Substitutions in a minibinder against the addiction module toxin RelE

The target is the addiction module toxin RelE from Bacilli, possibly a single domain of it: MYTLQYFEEAKEDYKKLDGSQRKIIDKGLNKIREQGKLAGAPLKGELQGCRKIKNRKHGLRIVFRPVENSDEVEIMQIIVIGKRERLKVFSDAESRLNSSLSTNVGEENPKN

The starting design is a 66-residue minibinder: QPYLSERERESLRRLALRLGAERMIRLFRSSGAGQDARLFALAVERAGTSPEGIRRAMDAFFEAID

Predicted starting complex, target first:
């Protein structure tokens, strides 16, 4: 079995889960304990070395990576736990930022 | 199926390039996207903060959230 090490922020992620979400995440964490890096699918590019377990039905994920401790023992570092965040709110952000920057000299009320 | 459309991805790339890595990370955190800030920050550590590095970090980040 593999030892899990949590980012401090991942501990906070875990605390925010409700009871049904926690049951799903606990199964994923147990899979990582049992299977190590093979519990998840690899990420690419500048996140190469990280792995992800995803529960599609509930939108939950665990992002983790294998690292070695000082004794060359492979441990699984837990980076992210929880629901995918609502990033679509940023899809108009550049347009709104451009408008704000061109009128930024004076204060404006927010637009909808 | 991707979580973000290509249009949404391009909008976020342009935003990250305009703000730079540090301000993009702060924007994610202040908007309740702290997990995304964490993933993007890890990608930036490897990619660097140049425009090219930010593009690579954003692309890895998009796959991570799928």
């Amino acid at each position: 079995m593999y030892t899990l090490q949590y980012f401090e922020e991942a501990k906070e992620d875990y605390k925010k889960l409700d009871g049904s979400q926690r049951k799903i995440i606990d199964k994923g964490l147990n899979k990582i304990r049992e299977q190590g890096k093979l519990a998840g699918a690899p990420l690419k590019g500048e996140l190469q070395g990280c792995r992800k377990i995803k529960n599609r039905k509930h939108g939950l994920r665990i992002v983790f990576r294998p690292v070695e401790n000082s004794d060359e023992v492979e441990i699984m570092q837990i980076i992210v736990i929880g629901k995918r965040e609502r990033l679509k709110v940023f899809s108009d952000a550049e347009s709104r930022l451009n408008s704000s920057l061109s009128t930024n000299v004076g204060e404006e009320n927010p637009k909808n | 199926q991707p979580y973000l459309s290509e249009r949404e991805r391009e909008s976020l790339r342009r935003l990250a390039l305009r703000l730079g890595a540090e301000r993009m990370i702060r924007l994610f955190r202040s908007s309740g996207a702290g997990q995304d800030a964490r993933l993007f920050a890890l990608a930036v550590e490897r990619a660097g903060t140049s425009p090219e590095g930010i593009r690579r970090a954003m692309d890895a980040f998009f796959e991570a959230i799928d």

Every structure and outcome here comes from computation, and none has been measured in an experiment.

1. The first mutant is R38→F, and its predicted affinity falls below that of the starting design. In helix 3 of the binder, R38 lies against target F7, E9 and I79, forms a salt bridge with target D13 and hydrogen bonds to the backbone of I79. Phenylalanine keeps only the contact with E9. An aromatic ring offers neither a positive charge nor a hydrogen bond donor, which probably explains the loss. The starting sequence remains the working design.

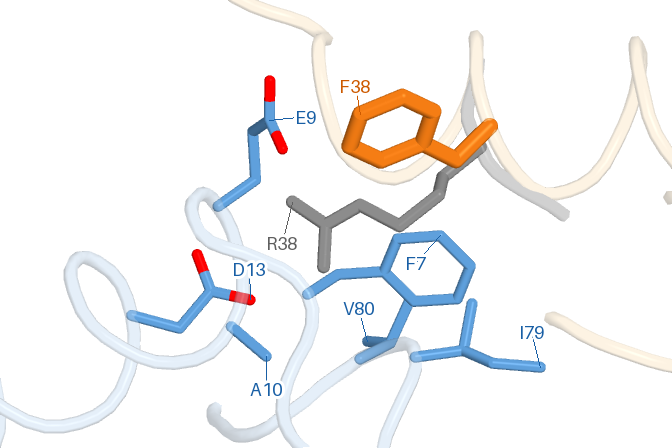
R38→F beside target F7, E9, D13 and I79, with the old side chain in gray, the new one in orange and target residues in blue. Dashes in these pictures mark polar contacts in a single prediction; the discussion ignores those that don't recur across predictions.

2. After L42→E, the modelled interface is much less stable. Binder L42, a turn further along helix 3, rests on target I79. With glutamate here, the binder cannot be placed on the target with confidence, so there are no new contacts to inspect. A likely cause is the cost of taking a charged group out of water and setting it against a hydrocarbon side chain.

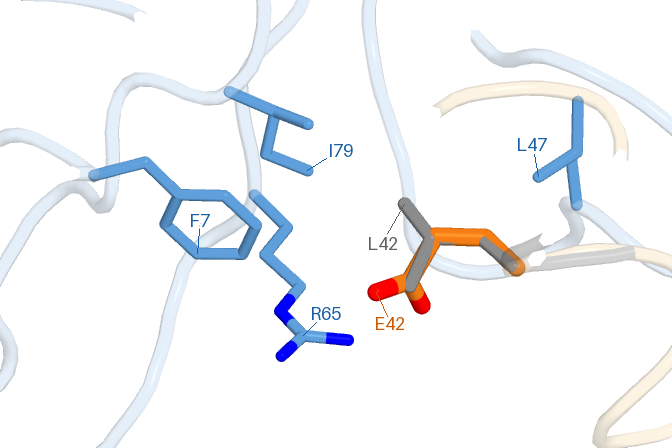
L42→E with target F7, L47, R65 and I79.

3. The A64→L mutant is predicted to bind far more weakly than the working design. Binder A64, in helix 4, touches target L43 while its backbone hydrogen bonds to target K52. The leucine version yields no reliable model of the complex. A hydrophobic neighbour does not guarantee spare room, and leucine may simply be too large for this spot.

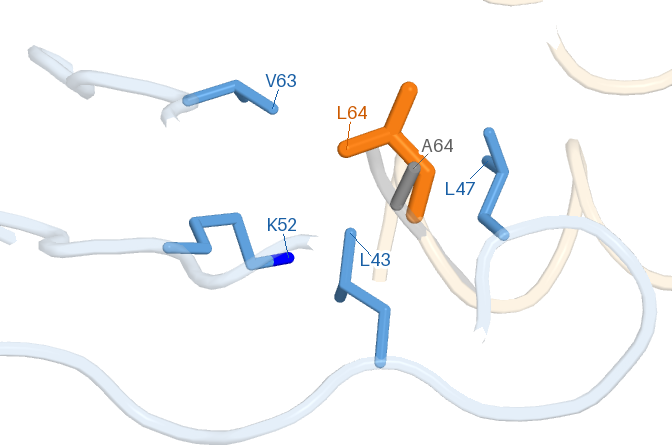
A64→L with target L43, L47, K52 and V63.

4. With A60→G, the computed interaction is strongly disfavoured. The alanine, also in binder helix 4, sits against the target loop at G45, E46 and L47. Glycine only grazes K44, E46 and L47, and binder A64 loses its contact with target L43. Removing the side chain plausibly loosens the fit, and the flexibility of glycine may also weaken the helix.

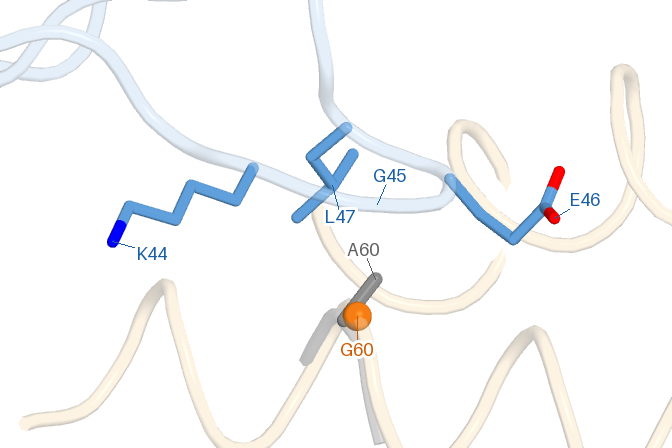
A60→G with target K44, G45, E46 and L47.

5. Next is A64→V, for which predicted affinity drops sharply. Valine keeps the alanine's contact with target L43 and its backbone hydrogen bond to K52, and also reaches target L47 and V63. However, the backbones of binder Q35 and D36 lose their hydrogen bonds to target E85. Together with the leucine result, this suggests that extra bulk at position 64 disturbs how the binder sits, even when the local packing looks richer.

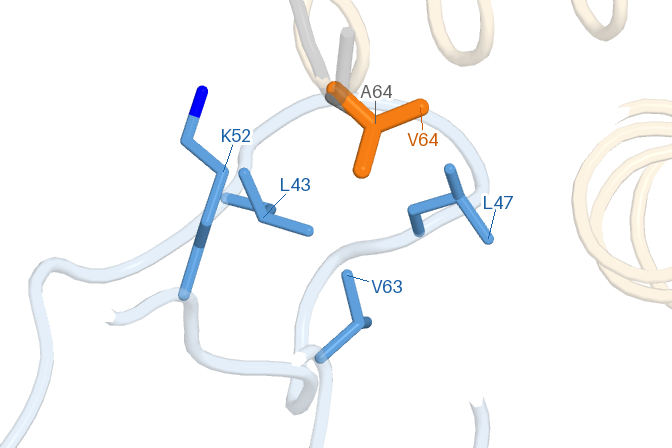
A64→V with target L43, L47, K52 and V63.

6. D66→G gives an interface that is expected to be less stable. The binder's C-terminal aspartate hydrogen bonds through its backbone to target K54, whereas glycine merely brushes target K52. Binder I65 also loses target L87, and binder R18 its hydrogen bond to target N98. Since the bond to K54 uses the backbone, the effect may be indirect: a more flexible, less acidic tail could settle less well beside these lysines.

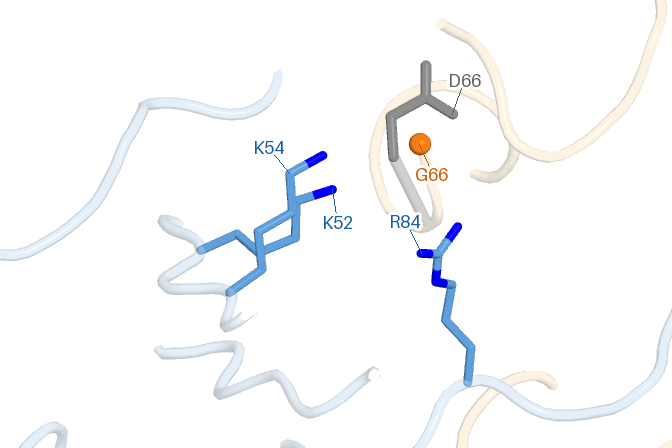
D66→G with target K52, K54 and R84.

7. For L15→M, predicted binding is on par with the working design. In binder helix 1, L15 makes only glancing contact with target A93, E94 and L97. Methionine settles against E94, while binder R14 gives up its contact and salt bridge with that residue. Exchanging similar nonpolar side chains at a loosely engaged position seems to matter little, and the leucine stays.

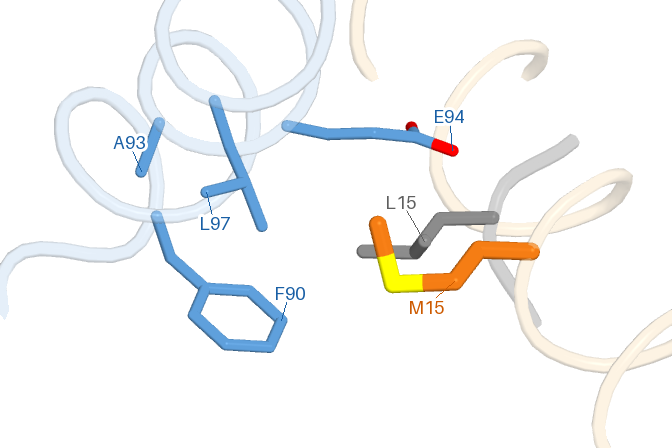
L15→M with target F90, A93, E94 and L97.

8. Under E8→D, the modelled interaction is essentially unaffected. Binder E8, in helix 1, touches target K88 and S91, and the shorter aspartate reaches only S91. Binder Y3 and S11 lose hydrogen bonds to the target backbone, and the salt bridge from binder R14 to target E94 disappears again. These contacts appear to carry little weight. The substitution is not kept.

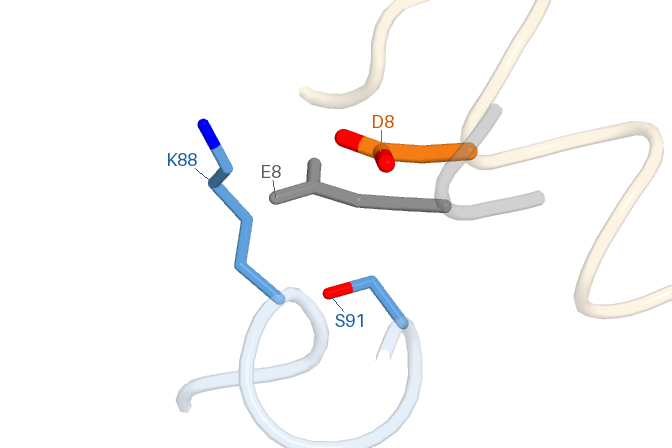
E8→D with target K88 and S91.

9. A43→N brings a large fall in predicted affinity. The alanine, in binder helix 3, lies against target L47, and with asparagine the position of the binder becomes uncertain. Asparagine is both larger and more polar, so it could crowd the leucine or bury an amide without hydrogen bond partners. This mutant cannot separate those explanations.

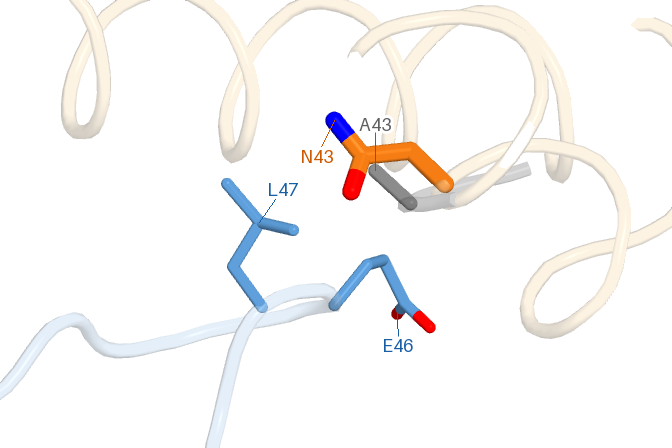
A43→N with target E46 and L47.

10. The interface after R38→E is predicted to be far less stable. No trustworthy arrangement of the complex emerges. Binder R38 normally pairs with target D13 and lies beside target E9, so glutamate would bring a negative charge to an acidic patch. That fits the order seen at this position: positive arginine fares best, neutral phenylalanine worse and negative glutamate worse still.

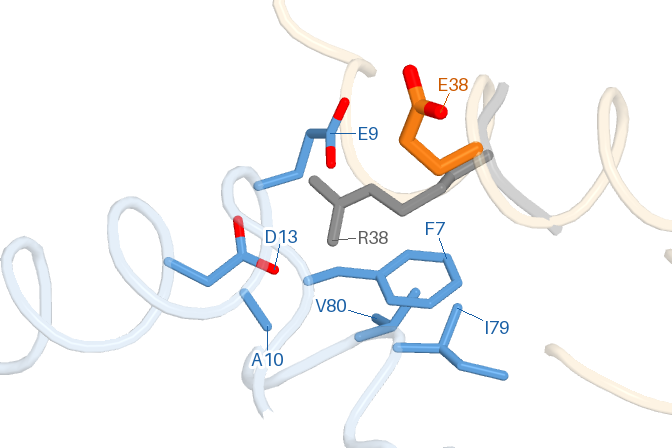
R38→E with target F7, E9, D13 and I79.

11. With A47→F, expected binding is much weaker than that of the working design. Binder A47, in helix 3, touches target E46, and the phenylalanine mutant has no dependable bound structure. The target loop probably passes too close to admit a large ring, although there are no modelled contacts to confirm a clash.

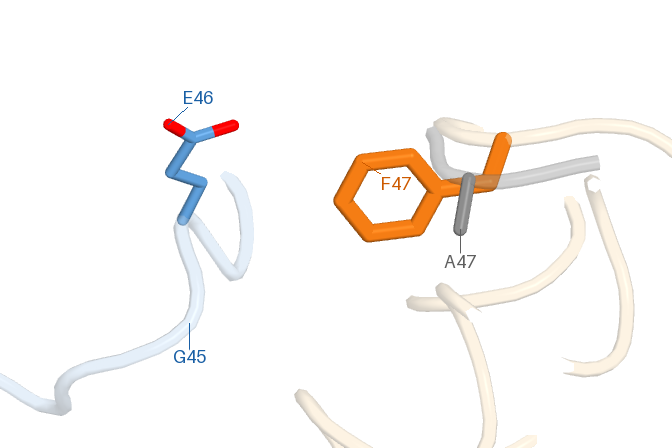
A47→F with target G45 and E46.

12. S31→R favours the predicted interaction. In binder helix 2, the serine lies against target F90, and arginine does the same. Elsewhere, binder R14 loses its contact and salt bridge with target E94, and binder I65 loses target L87. The long side chain may cover the aromatic ring more effectively, but the contacts alone do not explain the gain. This mutant becomes the working design.

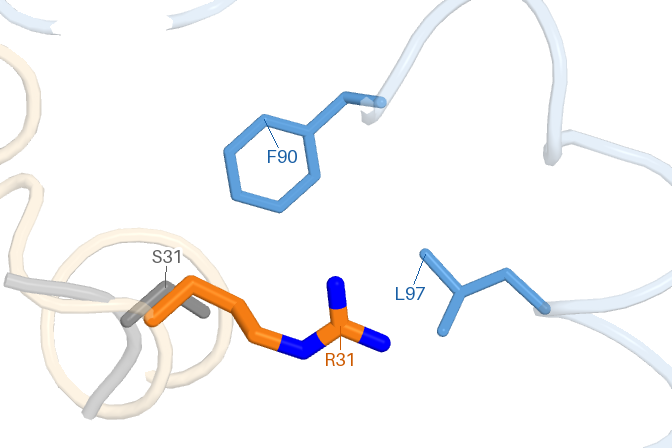
S31→R with target F90 and L97.

13. On this new background, A60→S improves predicted affinity. Binder A60 touches target E46 and L47. Serine stays against E46 and adds a hydrogen bond to its backbone. Taken with the glycine mutant, this suggests that position 60 needs a side chain, and that a small hydroxyl is useful because it can reach the exposed backbone of the loop. S60 joins R31 in the working design.

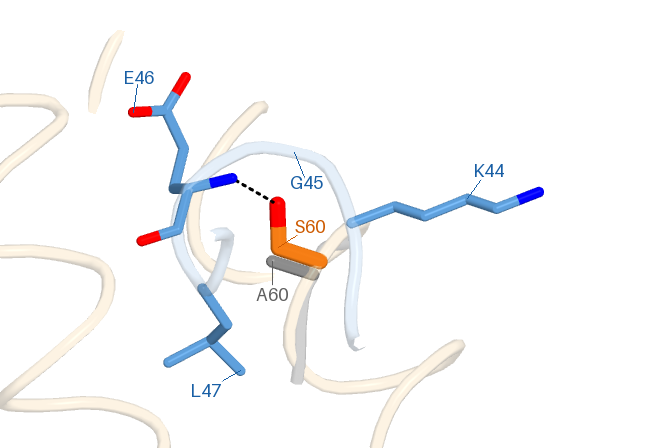
A60→S with target K44, G45, E46 and L47.

14. After A33→E, the computed interface is more stable. Alanine, in the binder loop before helix 3, touches only target E85. Glutamate extends along target E85, L87 and K88 and hydrogen bonds to the backbone of L87, K88 and V89. A carboxylate is well suited to a run of backbone NH groups like those at the start of a helix, which probably accounts for the gain despite the acidic E85 nearby. E33 is carried forward with R31 and S60.

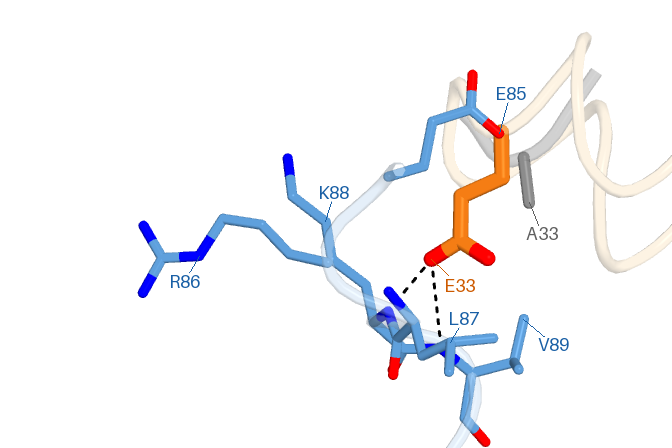
A33→E with target E85, L87, K88 and V89.

15. The S11→G mutant is predicted to bind more weakly than the working design. By now binder S11, in helix 1, only skims target F90, A93 and L97, and glycine makes no lasting contact at all. So little contact is lost that it hardly explains the result. Glycine may instead make the binder's own helix less stable.

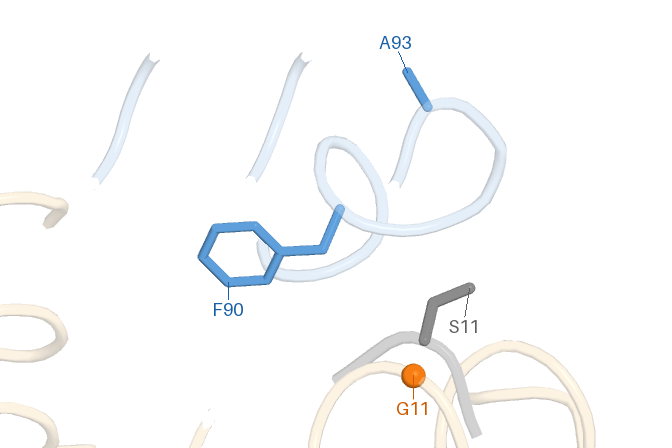
S11→G with target F90 and A93.

16. With Y3→F, the modelled interaction is disfavoured. Binder Y3, in the N-terminal loop, rests on target R84 and L87. Phenylalanine keeps R84 but loses L87, and a new contact between binder F28 and target F90 does not compensate. The tyrosine hydroxyl may help position the ring, although it makes no hydrogen bond to the target in the working design.

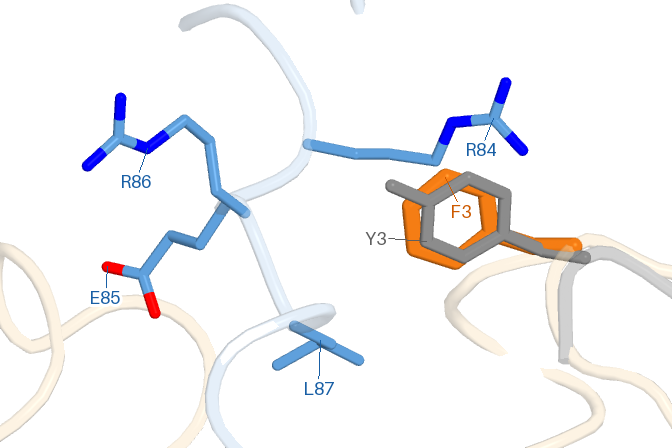
Y3→F with target R84, E85, R86 and L87.

17. R31→N lowers predicted affinity by a wide margin. In the current working design, binder R31 lies against target V89 and forms a salt bridge with target D92. Asparagine loses both, instead touching target F90 and hydrogen bonding to the backbone of target R86, while binder Q35 no longer rests against target E85. Arginine has now outperformed both serine and asparagine, plausibly because of its reach and, on this background, its charge.

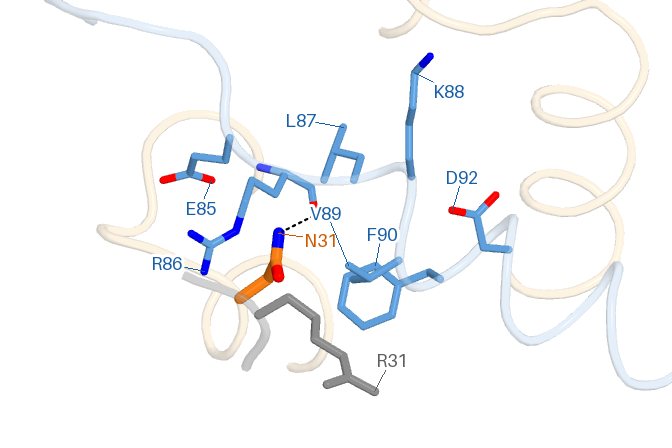
R31→N with target R86, V89, F90 and D92.

18. F28→Y leaves the interface less stable in the prediction. Both rings, in binder helix 2, lie against target V89, and the only other change is a new contact between binder Q35 and target D13. The contacts offer no clear explanation. One possibility is that the added hydroxyl sits in nonpolar surroundings without a partner.

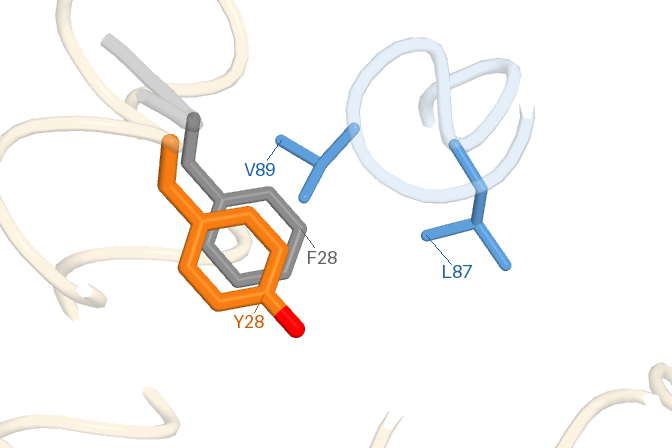
F28→Y with target L87 and V89.

19. R38→E, now made alongside R31, E33 and S60, is predicted to bind far more weakly than the working design. Here binder R38 forms salt bridges with target E9 and D13, touches F7 and hydrogen bonds to the backbone of I79. Glutamate loses these interactions and sits close to the like charge of E9. Binder Q35 also loses its hydrogen bond to the backbone of target I81 and its packing against E85. This model supports the repulsion inferred earlier, and the gains elsewhere do not offset it.

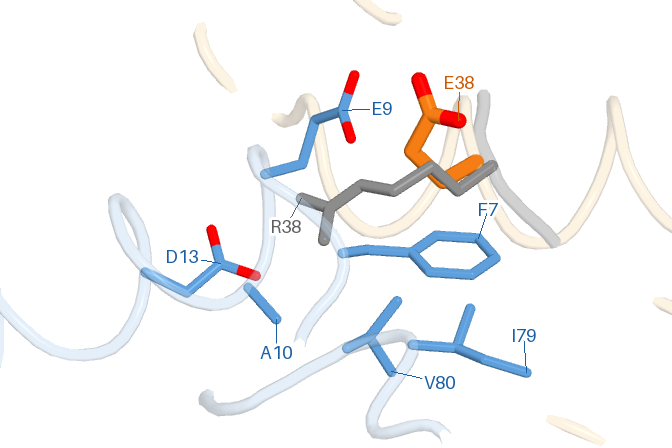
R38→E in the updated design, with target F7, E9, D13 and I79.

The best design overall carries S31→R/A33→E/A60→S. Its modelled interface is confident, and its predicted binding is far better than that of the starting design.

Its sequence is: QPYLSERERESLRRLALRLGAERMIRLFRSRGEGQDARLFALAVERAGTSPEGIRRAMDSFFEAID

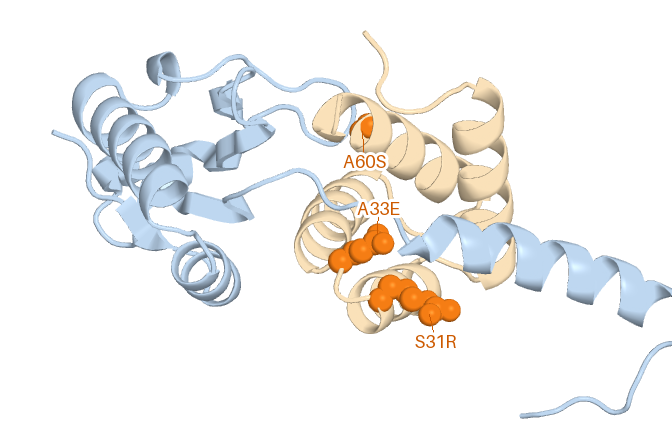
The whole final complex, with the target in pale blue, the binder in pale orange and the side chains that differ from the start as orange spheres.

The predictions favour a binder whose helix 3 brings arginine at position 38 to the acidic target residues E9 and D13, with a nonpolar side chain such as L42 against target I79. Binder G34, Q35 and D36 hold target E85 through their backbones, and L39 meets target V63 and V80, though these binder positions are untested.

Around the target loop from L43 to L47, the models prefer small side chains: alanine at binder positions 43, 47 and 64, and serine at 60 to hydrogen bond to the backbone of target E46. Along the target stretch from R84 to D92, they favour glutamate at binder position 33 for the exposed backbone, arginine at 31 within reach of D92, phenylalanine at 28 and tyrosine at 3. Binder positions 8 and 15 tolerate the conservative substitutions tried.

The changes to avoid, on these predictions, are a negative charge at binder position 38 or 42, loss of the positive charge at 38, a short side chain at 31, extra bulk at 43, 47 or 64, and glycine at 11, 60 or 66.